# Side-chain substitutions in a minibinder against CsoR

The target was the copper-sensing transcriptional repressor CsoR from Ruegeria profundi.

Target sequence: MTLDTRNSHPQISARLKRANGHLAKVIQMLDDQAPPADIAQQLFAVEKAIAIAKRVLIYDHIEHCLSPDGQSDSPDIESLKTITKYL

Starting binder sequence: DEEELEEEIEDLEEMLERMERIMKKLSRMIKWLEKEAKNKGSPRIEELIEILKIIMAKLAKQYVEIYKEVEEIEEELEQ

Folding the sequences together gives this model.
Amino acid sequence: MTLDTRNSHPQISARLKRANGHLAKVIQMLDDQAPPADIAQQLFAVEKAIAIAKRVLIYDHIEHCLSPDGQSDSPDIESLKTITKYL
Amino acid sequence: DEEELEEEIEDLEEMLERMERIMKKLSRMIKWLEKEAKNKGSPRIEELIEILKIIMAKLAKQYVEIYKEVEEIEEELEQ
């Protein structure tokens, strides 16, 4: 994976670390038998945070594949096919 | 709470701007490749056009989803 404009990786990592900590709290809520609606709300927030991190990663990769950074005259088809699976 | 929601809106709006940039570039590239396909089309050019159109369609769908998420958060802030 050759992402020359990967300035977003620290932000992605930070988002995932926050989501991981939040997920740990959701697990604790389950252990504490918190109301199911409260658990679902918190779990939904974790799901959204992870989706955002994934989108930032994928959109950065797509943007890089579309920019001619001296690697190729045209976008890498195999890279685009791969990213389409996870989009 | 309200500060967290406002930060989330800013993050999502920044993502929408990035997606707009990507979709504009995709649109220009697809148009350019379609002209090339008319002159000297090849299986490789046609395959690239198809992949770029699929990516564009998926990004457009996700754009609408993110836009709706921003609206939902804004409604939550209005009480």
């Amino acid at each position: 994976m050759t992402l020359d404009t990967r300035n977003s990786h620290p932000q992605i990592s930070a988002r995932l670390k926050r989501a991981n900590g939040h997920l740990a709290k959701v697990i604790q809520m389950l252990d504490d038998q918190a109301p199911p609606a409260d658990i679902a709300q918190q779990l939904f927030a974790v799901e959204k945070a992870i989706a955002i991190a994934k989108r930032v990663l994928i959109y950065d990769h797509i943007e890089h594949c579309l920019s001619p950074d001296g690697q190729s005259d045209s976008p890498d088809i195999e890279s685009l096919k791969t990213i389409t699976k996870y989009l | 709470d309200e500060e967290e929601l406002e930060e989330e809106i800013e993050d999502l709006e920044e993502m929408l701007e990035r997606m707009e940039r990507i979709m504009k570039k995709l649109s220009r590239m697809i148009k350019w490749l379609e002209k090339e396909a008319k002159n000297k089309g090849s299986p490789r050019i046609e395959e690239l056009i198809e992949i770029l159109k699929i990516i564009m369609a998926k990004l457009a769908k996700q754009y609408v989803e993110i836009y709706k998420e921003v609206e939902e958060i804004e409604e939550e802030l209005e009480q």

All structures were computed, and each reported effect rests on a model's assessment of the predicted interface rather than on measurement.

## Step 1: L48R and I55W

Together, L48R and I55W were predicted to impair binding severely and were discarded. Both lay in the binder's second helix. R48 kept contact with target I77 but lost P75, while W55 retained target L80 and exchanged L87 for I62 and T84, hydrogen-bonding to the latter. A charge or a bulky ring may have suited this largely nonpolar surface poorly.

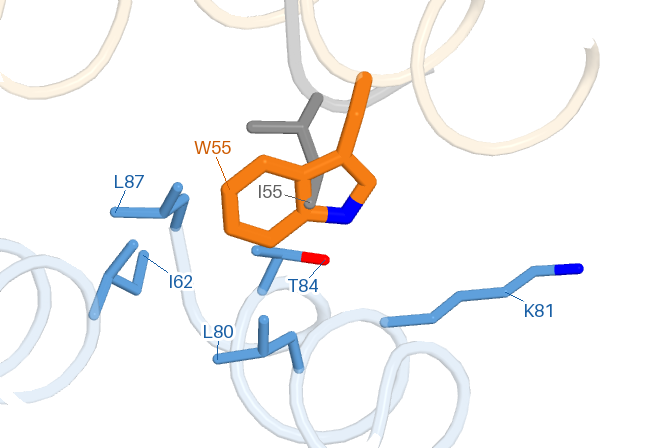
Binder I55W beside target I62, L80, K81, T84 and L87, with the old side chain gray, the new one orange and target residues blue. These views use one predicted model apiece and draw its polar contacts as dashes; only those that persist from model to model count as bonds in the text.

## Step 2: I51M and L59V

With I51M and L59V, the design was expected to be a weaker binder than the start and was set aside. In the second helix, M51 still met target K81 but moved from L80 to I77, and the shorter V59 still touched target Y59. Binder E69 also lost its salt bridge to target K48. Poorer nonpolar packing was a plausible cause, though neither substitution could be singled out.

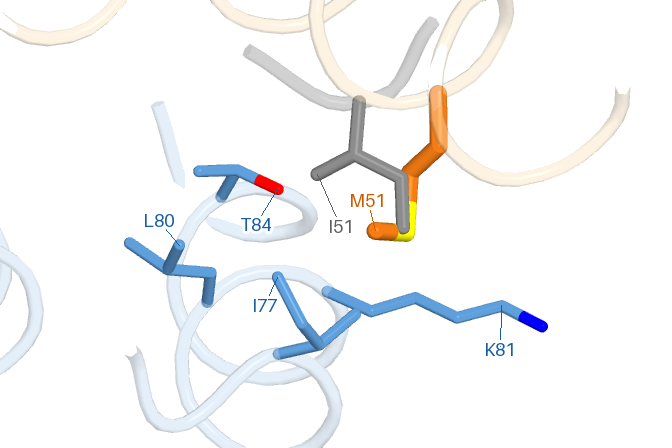
Binder I51M with target I77, L80, K81 and T84.

## Step 3: E47P and E69T

E47P and E69T were predicted to be tolerated, leaving the starting design in place. Binder E47 and E69 had formed salt bridges with target K81 and K48, respectively. Proline made no lasting contact and threonine only grazed the target's K48, suggesting that these charge pairs contributed little.

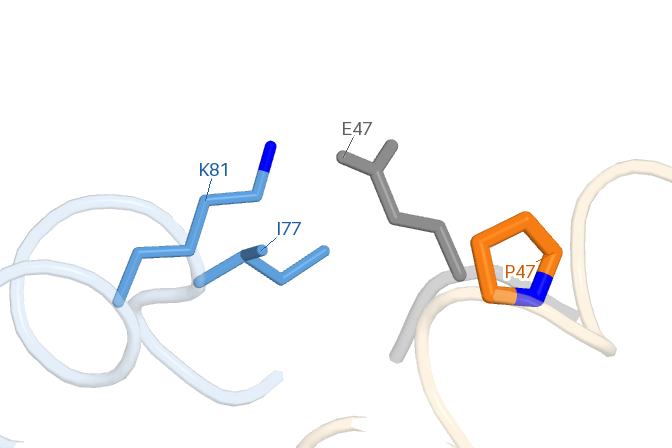
Binder E47P near target I77 and K81.

## Step 4: M15L and Q62E

The combination of M15L and Q62E was predicted to be damaging and was dropped. In the first helix, M15 had lain against target I52, R55 and Y59, whereas leucine met R55 and V56. In the second, E62 kept the hydrogen bond to target Y59, lost L87 and paired with R55 as binder E65 lost that partner. The new salt bridge may therefore have merely replaced an old one.

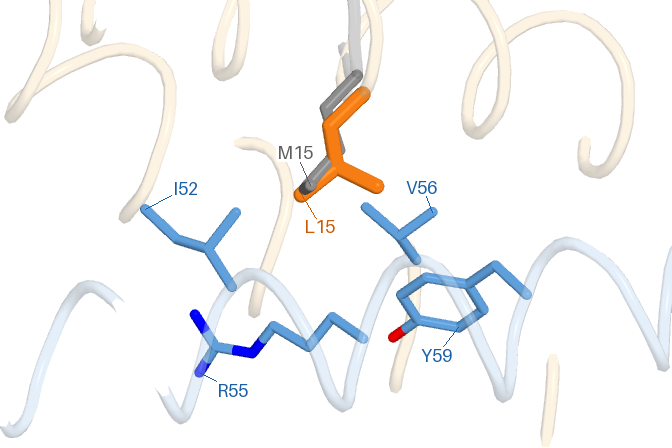
Binder M15L among target I52, R55, V56 and Y59.

## Step 5: L12A and L52V

Predicted binding was essentially unchanged by L12A and L52V, and neither was kept. Alanine gave up the contact of binder L12 with target I52. Binder L52 had only brushed target L66 and L80, and valine brushed L80 alone. Neither leucine appeared to bear much of the interface.

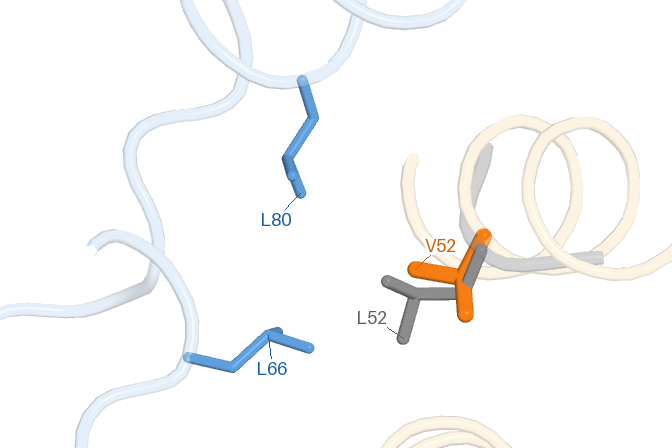
Binder L52V near target L66 and L80.

## Step 6: R21Q and L52I

R21Q with L52I was also predicted to be tolerated, without displacing the start. Neutral glutamine removed the salt bridge from binder position 21 to target E63, and the new isoleucine remained at the fringe of target L80. Exposed salt bridges compete with water, which might explain why this one seemed dispensable.

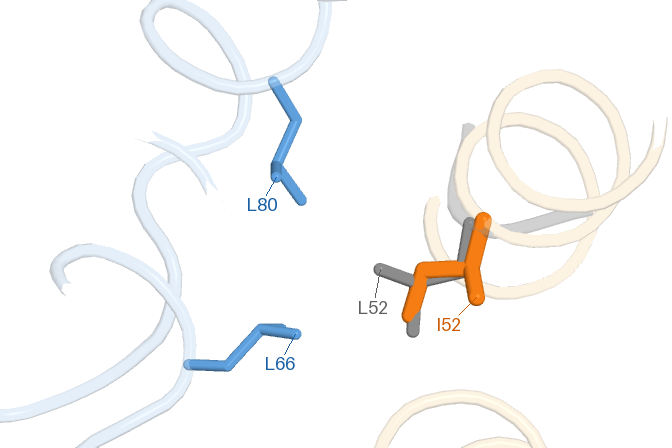
Binder L52I near target L66 and L80.

## Step 7: R21E and K58L

R21E and K58L made no appreciable difference to predicted binding and were not adopted. Reversing the charge at binder position 21 again removed the link to target E63. L58 lost the lysine's hydrogen bond to the backbone of target T84 but still lay against T84 and L87, so the lysine's hydrocarbon portion may have been its useful part.

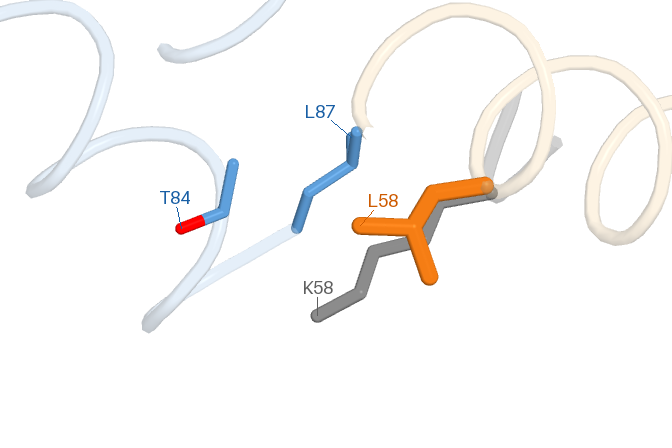
Binder K58L beside target T84 and L87.

## Step 8: M15L and M29K

M15L and M29K were predicted to improve binding, and this variant became the best design so far. Both lay in the first helix. L15 rested on target R55 and Y59 without reaching I52, and K29 kept target L66 while releasing P75. Binder K25 also gained a salt bridge to target E63. Unlike in step 4, the leucine preserved contact with the target's tyrosine ring, although its contribution could not be separated from that of K29.

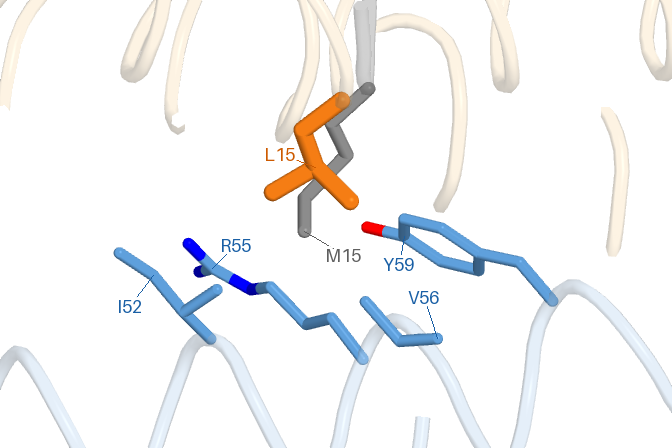
Binder M15L among target I52, R55, V56 and Y59.

## Step 9: R44E and I51L

Adding R44E and I51L was predicted to be neutral, so the step 8 design stood. Binder R44 had contacted target S74 and I77, whereas glutamate scarcely reached I77. L51 covered target L80 and K81 as isoleucine had, consistent with a conservative exchange between nonpolar isomers.

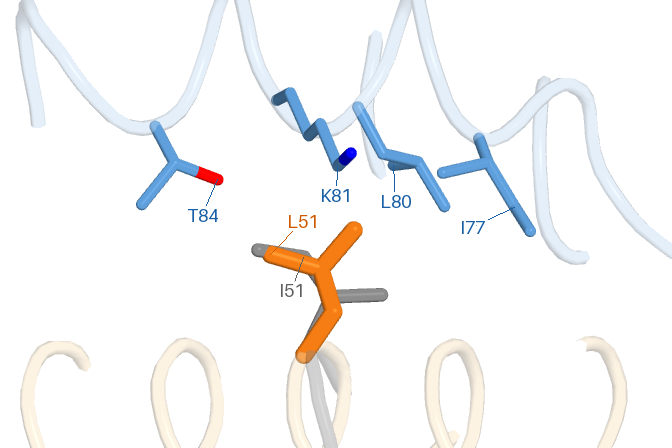
Binder I51L with target I77, L80, K81 and T84.

## Step 10: E8F and R18A

The variant carrying E8F and R18A was expected to be a stronger binder and became the best design so far. Early in the first helix, F8 replaced a salt bridge to target K48 with packing against K48 and I52. A18 gave up the arginine's contact with target Y59 and its salt bridge to D60. An aromatic ring can cover both a lysine's aliphatic stem and an isoleucine, which may have outweighed the lost charge pairs, but the two substitutions were not tested apart.

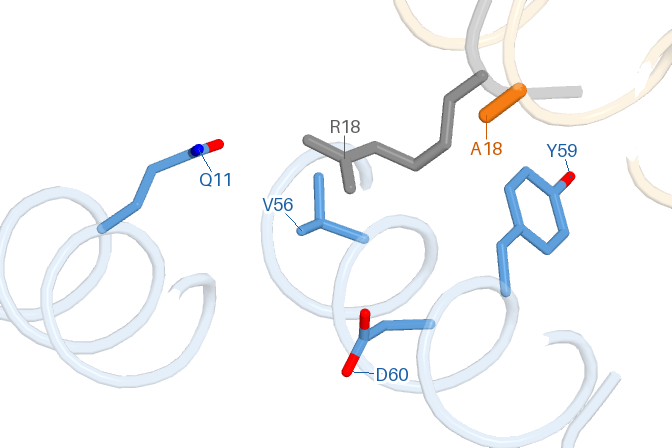
Binder R18A near target Q11, V56, Y59 and D60.

## Step 11: R44K and I55T

R44K and I55T were predicted to be tolerated but were not carried forward. Binder position 44 remained marginal to target S74 and I77. Binder I55 had been touching target I62, L80 and T84; threonine kept I62, lost L80 and hydrogen-bonded to T84. Its hydroxyl may have compensated for the smaller nonpolar surface.

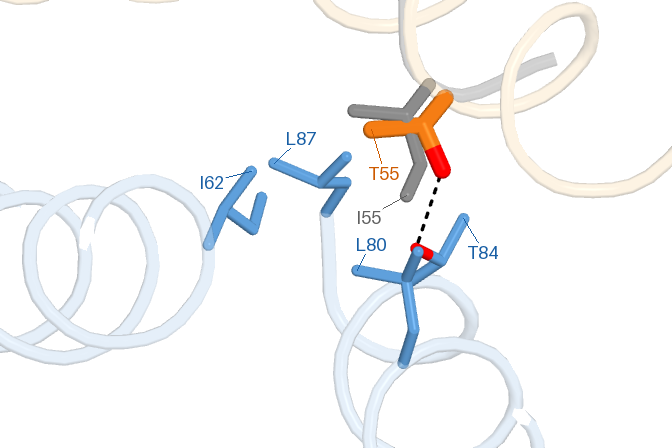
Binder I55T with target I62, L80, T84 and L87.

## Step 12: L15K and I51V

A large loss of binding was predicted for L15K with I51V, and the pair was rejected. K15 lost target Y59 and placed a positive charge close to target R55. The shorter V51 kept target L80 and K81 but no longer reached T84. Nearby in the first helix, binder F8 and D11 lost target I52, and D11 lost its salt bridge to target R15. Repulsion at position 15 was the likelier explanation, though valine may have contributed.

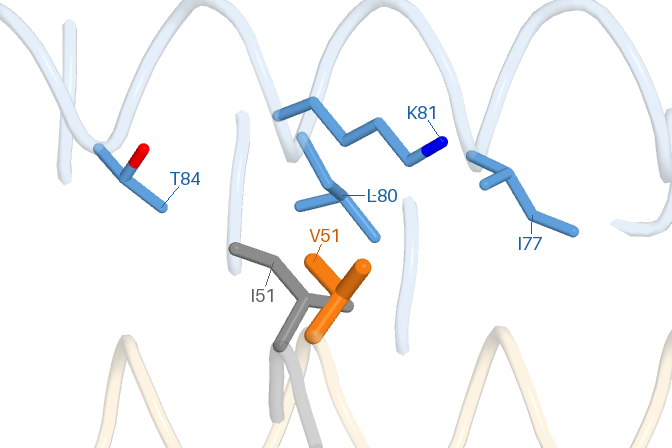
Binder I51V with target I77, L80, K81 and T84.

## Step 13: D11A and E47D

D11A and E47D left predicted binding about level, and the step 10 design was retained. A11 still touched target I52 but could not pair with target R15. The shorter D47 lost the salt bridge to target K81 and only skimmed I77. As in step 3, peripheral charge pairs seemed expendable.

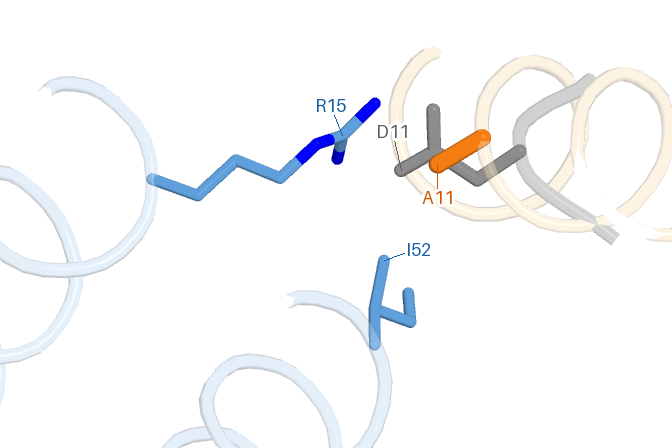
Binder D11A beside target R15 and I52.

## Step 14: L48V and E69K

The pair L48V and E69K was predicted to be tolerated and was not kept. V48 preserved the leucine's contact with target I77, suggesting that a smaller aliphatic group sufficed. K69 lost the salt bridge to target K48 and made no persistent contact, which may have spared it any repulsion.

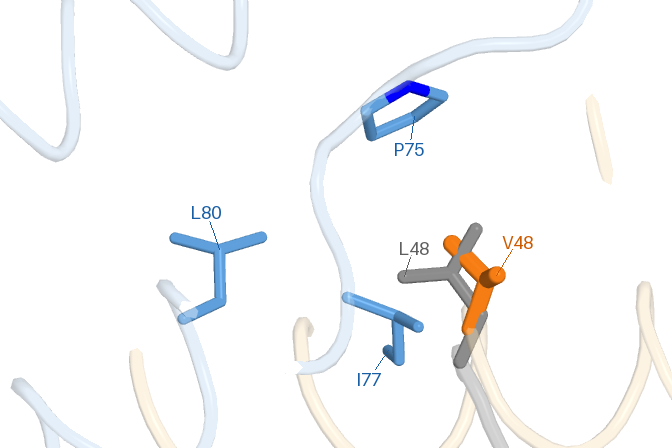
Binder L48V near target P75, I77 and L80.

## Step 15: I51L and E69A

With I51L and E69A, the design was expected to bind about as well as the best design so far, which remained in place. L51 held target L80 and K81 and exchanged T84 for I77. Alanine removed the salt bridge from binder position 69 to target K48, once more without evident cost.

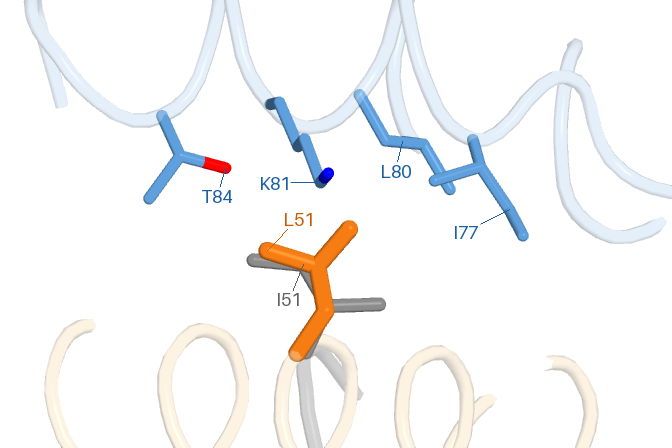
Binder I51L with target I77, L80, K81 and T84.

## Step 16: M19I and I51L

M19I together with I51L was predicted to be advantageous, giving a new best design so far. In the first helix, I19 lay against target Y59 as methionine had. L51 kept target L80 and K81 but not T84, and binder E65 gained a salt bridge to target R55. The neutral results with I51L in steps 9 and 15 pointed toward M19I without isolating it. A less flexible side chain may have fitted the tyrosine better, but the contacts alone did not explain the gain.

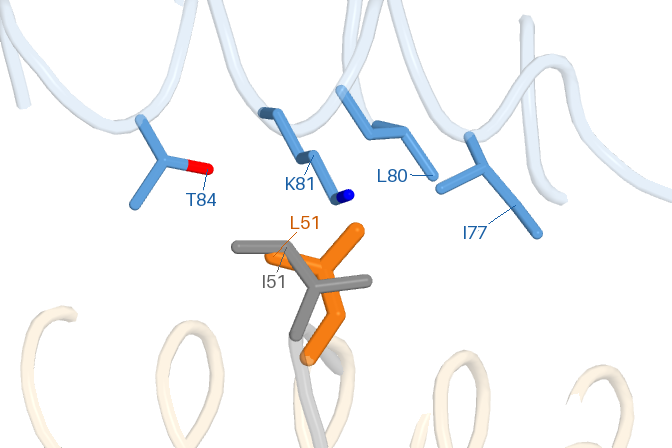
Binder I51L with target I77, L80, K81 and T84.

## Step 17: L5K and Q62E

No clear change in binding was predicted for L5K and Q62E, so the step 16 design stood. Binder position 5 stayed clear of the target. E62 added a salt bridge to target R55 while keeping the hydrogen bond to Y59 and, unlike in step 4, the contact with L87. Glutamate thus seemed acceptable in this setting, although its charge brought no evident benefit.

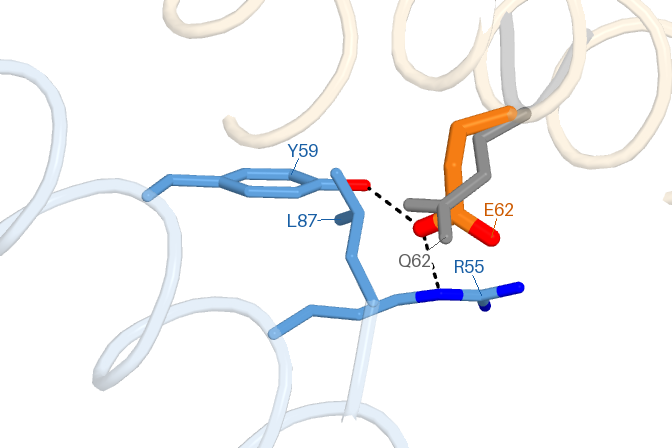
Binder Q62E beside target R55, Y59 and L87.

## Step 18: L12Y and I55T

L12Y and I55T were predicted to be tolerated and were not adopted. Y12 reached target I52, with which the leucine no longer had stable contact. T55 again lost target L80, kept I62 and hydrogen-bonded to T84. Extra coverage of the target's I52 may have added little because binder F8 and D11 already lay against it.

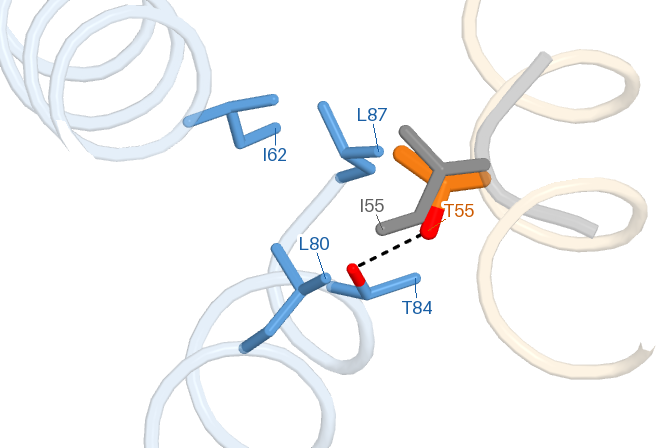
Binder I55T with target I62, L80, T84 and L87.

## The resulting design

The best design overall came from step 16 and carried E8F, M15L, R18A, M19I, M29K and I51L. It was expected to be a much stronger binder than the start, and its interface was modelled with confidence.

Final binder sequence: DEEELEEFIEDLEELLEAIERIMKKLSRKIKWLEKEAKNKGSPRIEELIELLKIIMAKLAKQYVEIYKEVEEIEEELEQ

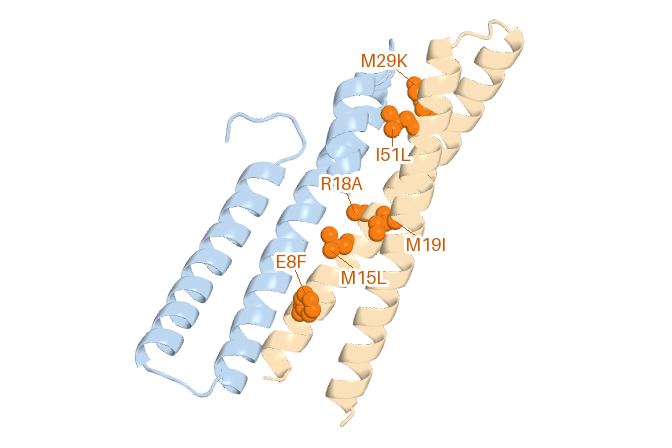
The whole final complex, with the target pale blue, the binder pale orange and side chains that differ from the start as orange spheres.

## What the predictions favor against CsoR

The predictions favored nonpolar packing along both binder helices, although paired substitutions left individual contributions uncertain. In the first helix, this meant phenylalanine at position 8 against target K48 and I52, leucine at 15 against target R55 and Y59, and isoleucine at 19 against the same tyrosine. Binder I22 and L26, never varied, extended this surface to target L66.

In the second helix, the preference was for leucine or valine at 48 against target I77, leucine or isoleucine at 51 against target L80 and K81, and isoleucine or threonine at 55 near target I62 and T84. Lysine or leucine at 58 and leucine at 59 covered target L87, while glutamine at 62 hydrogen-bonded to target Y59. Salt bridges from binder positions 8, 11, 18, 21, 47 and 69 appeared dispensable.

The clearest things to avoid were lysine at binder position 15, beside target R55, and the combination of arginine at 48 with tryptophan at 55. Methionine or valine at 51 and valine at 59 also appeared only in designs predicted to bind more weakly. Overall, the predictions favored preserving close nonpolar contact around target I52, Y59 and L80 over adding charge pairs.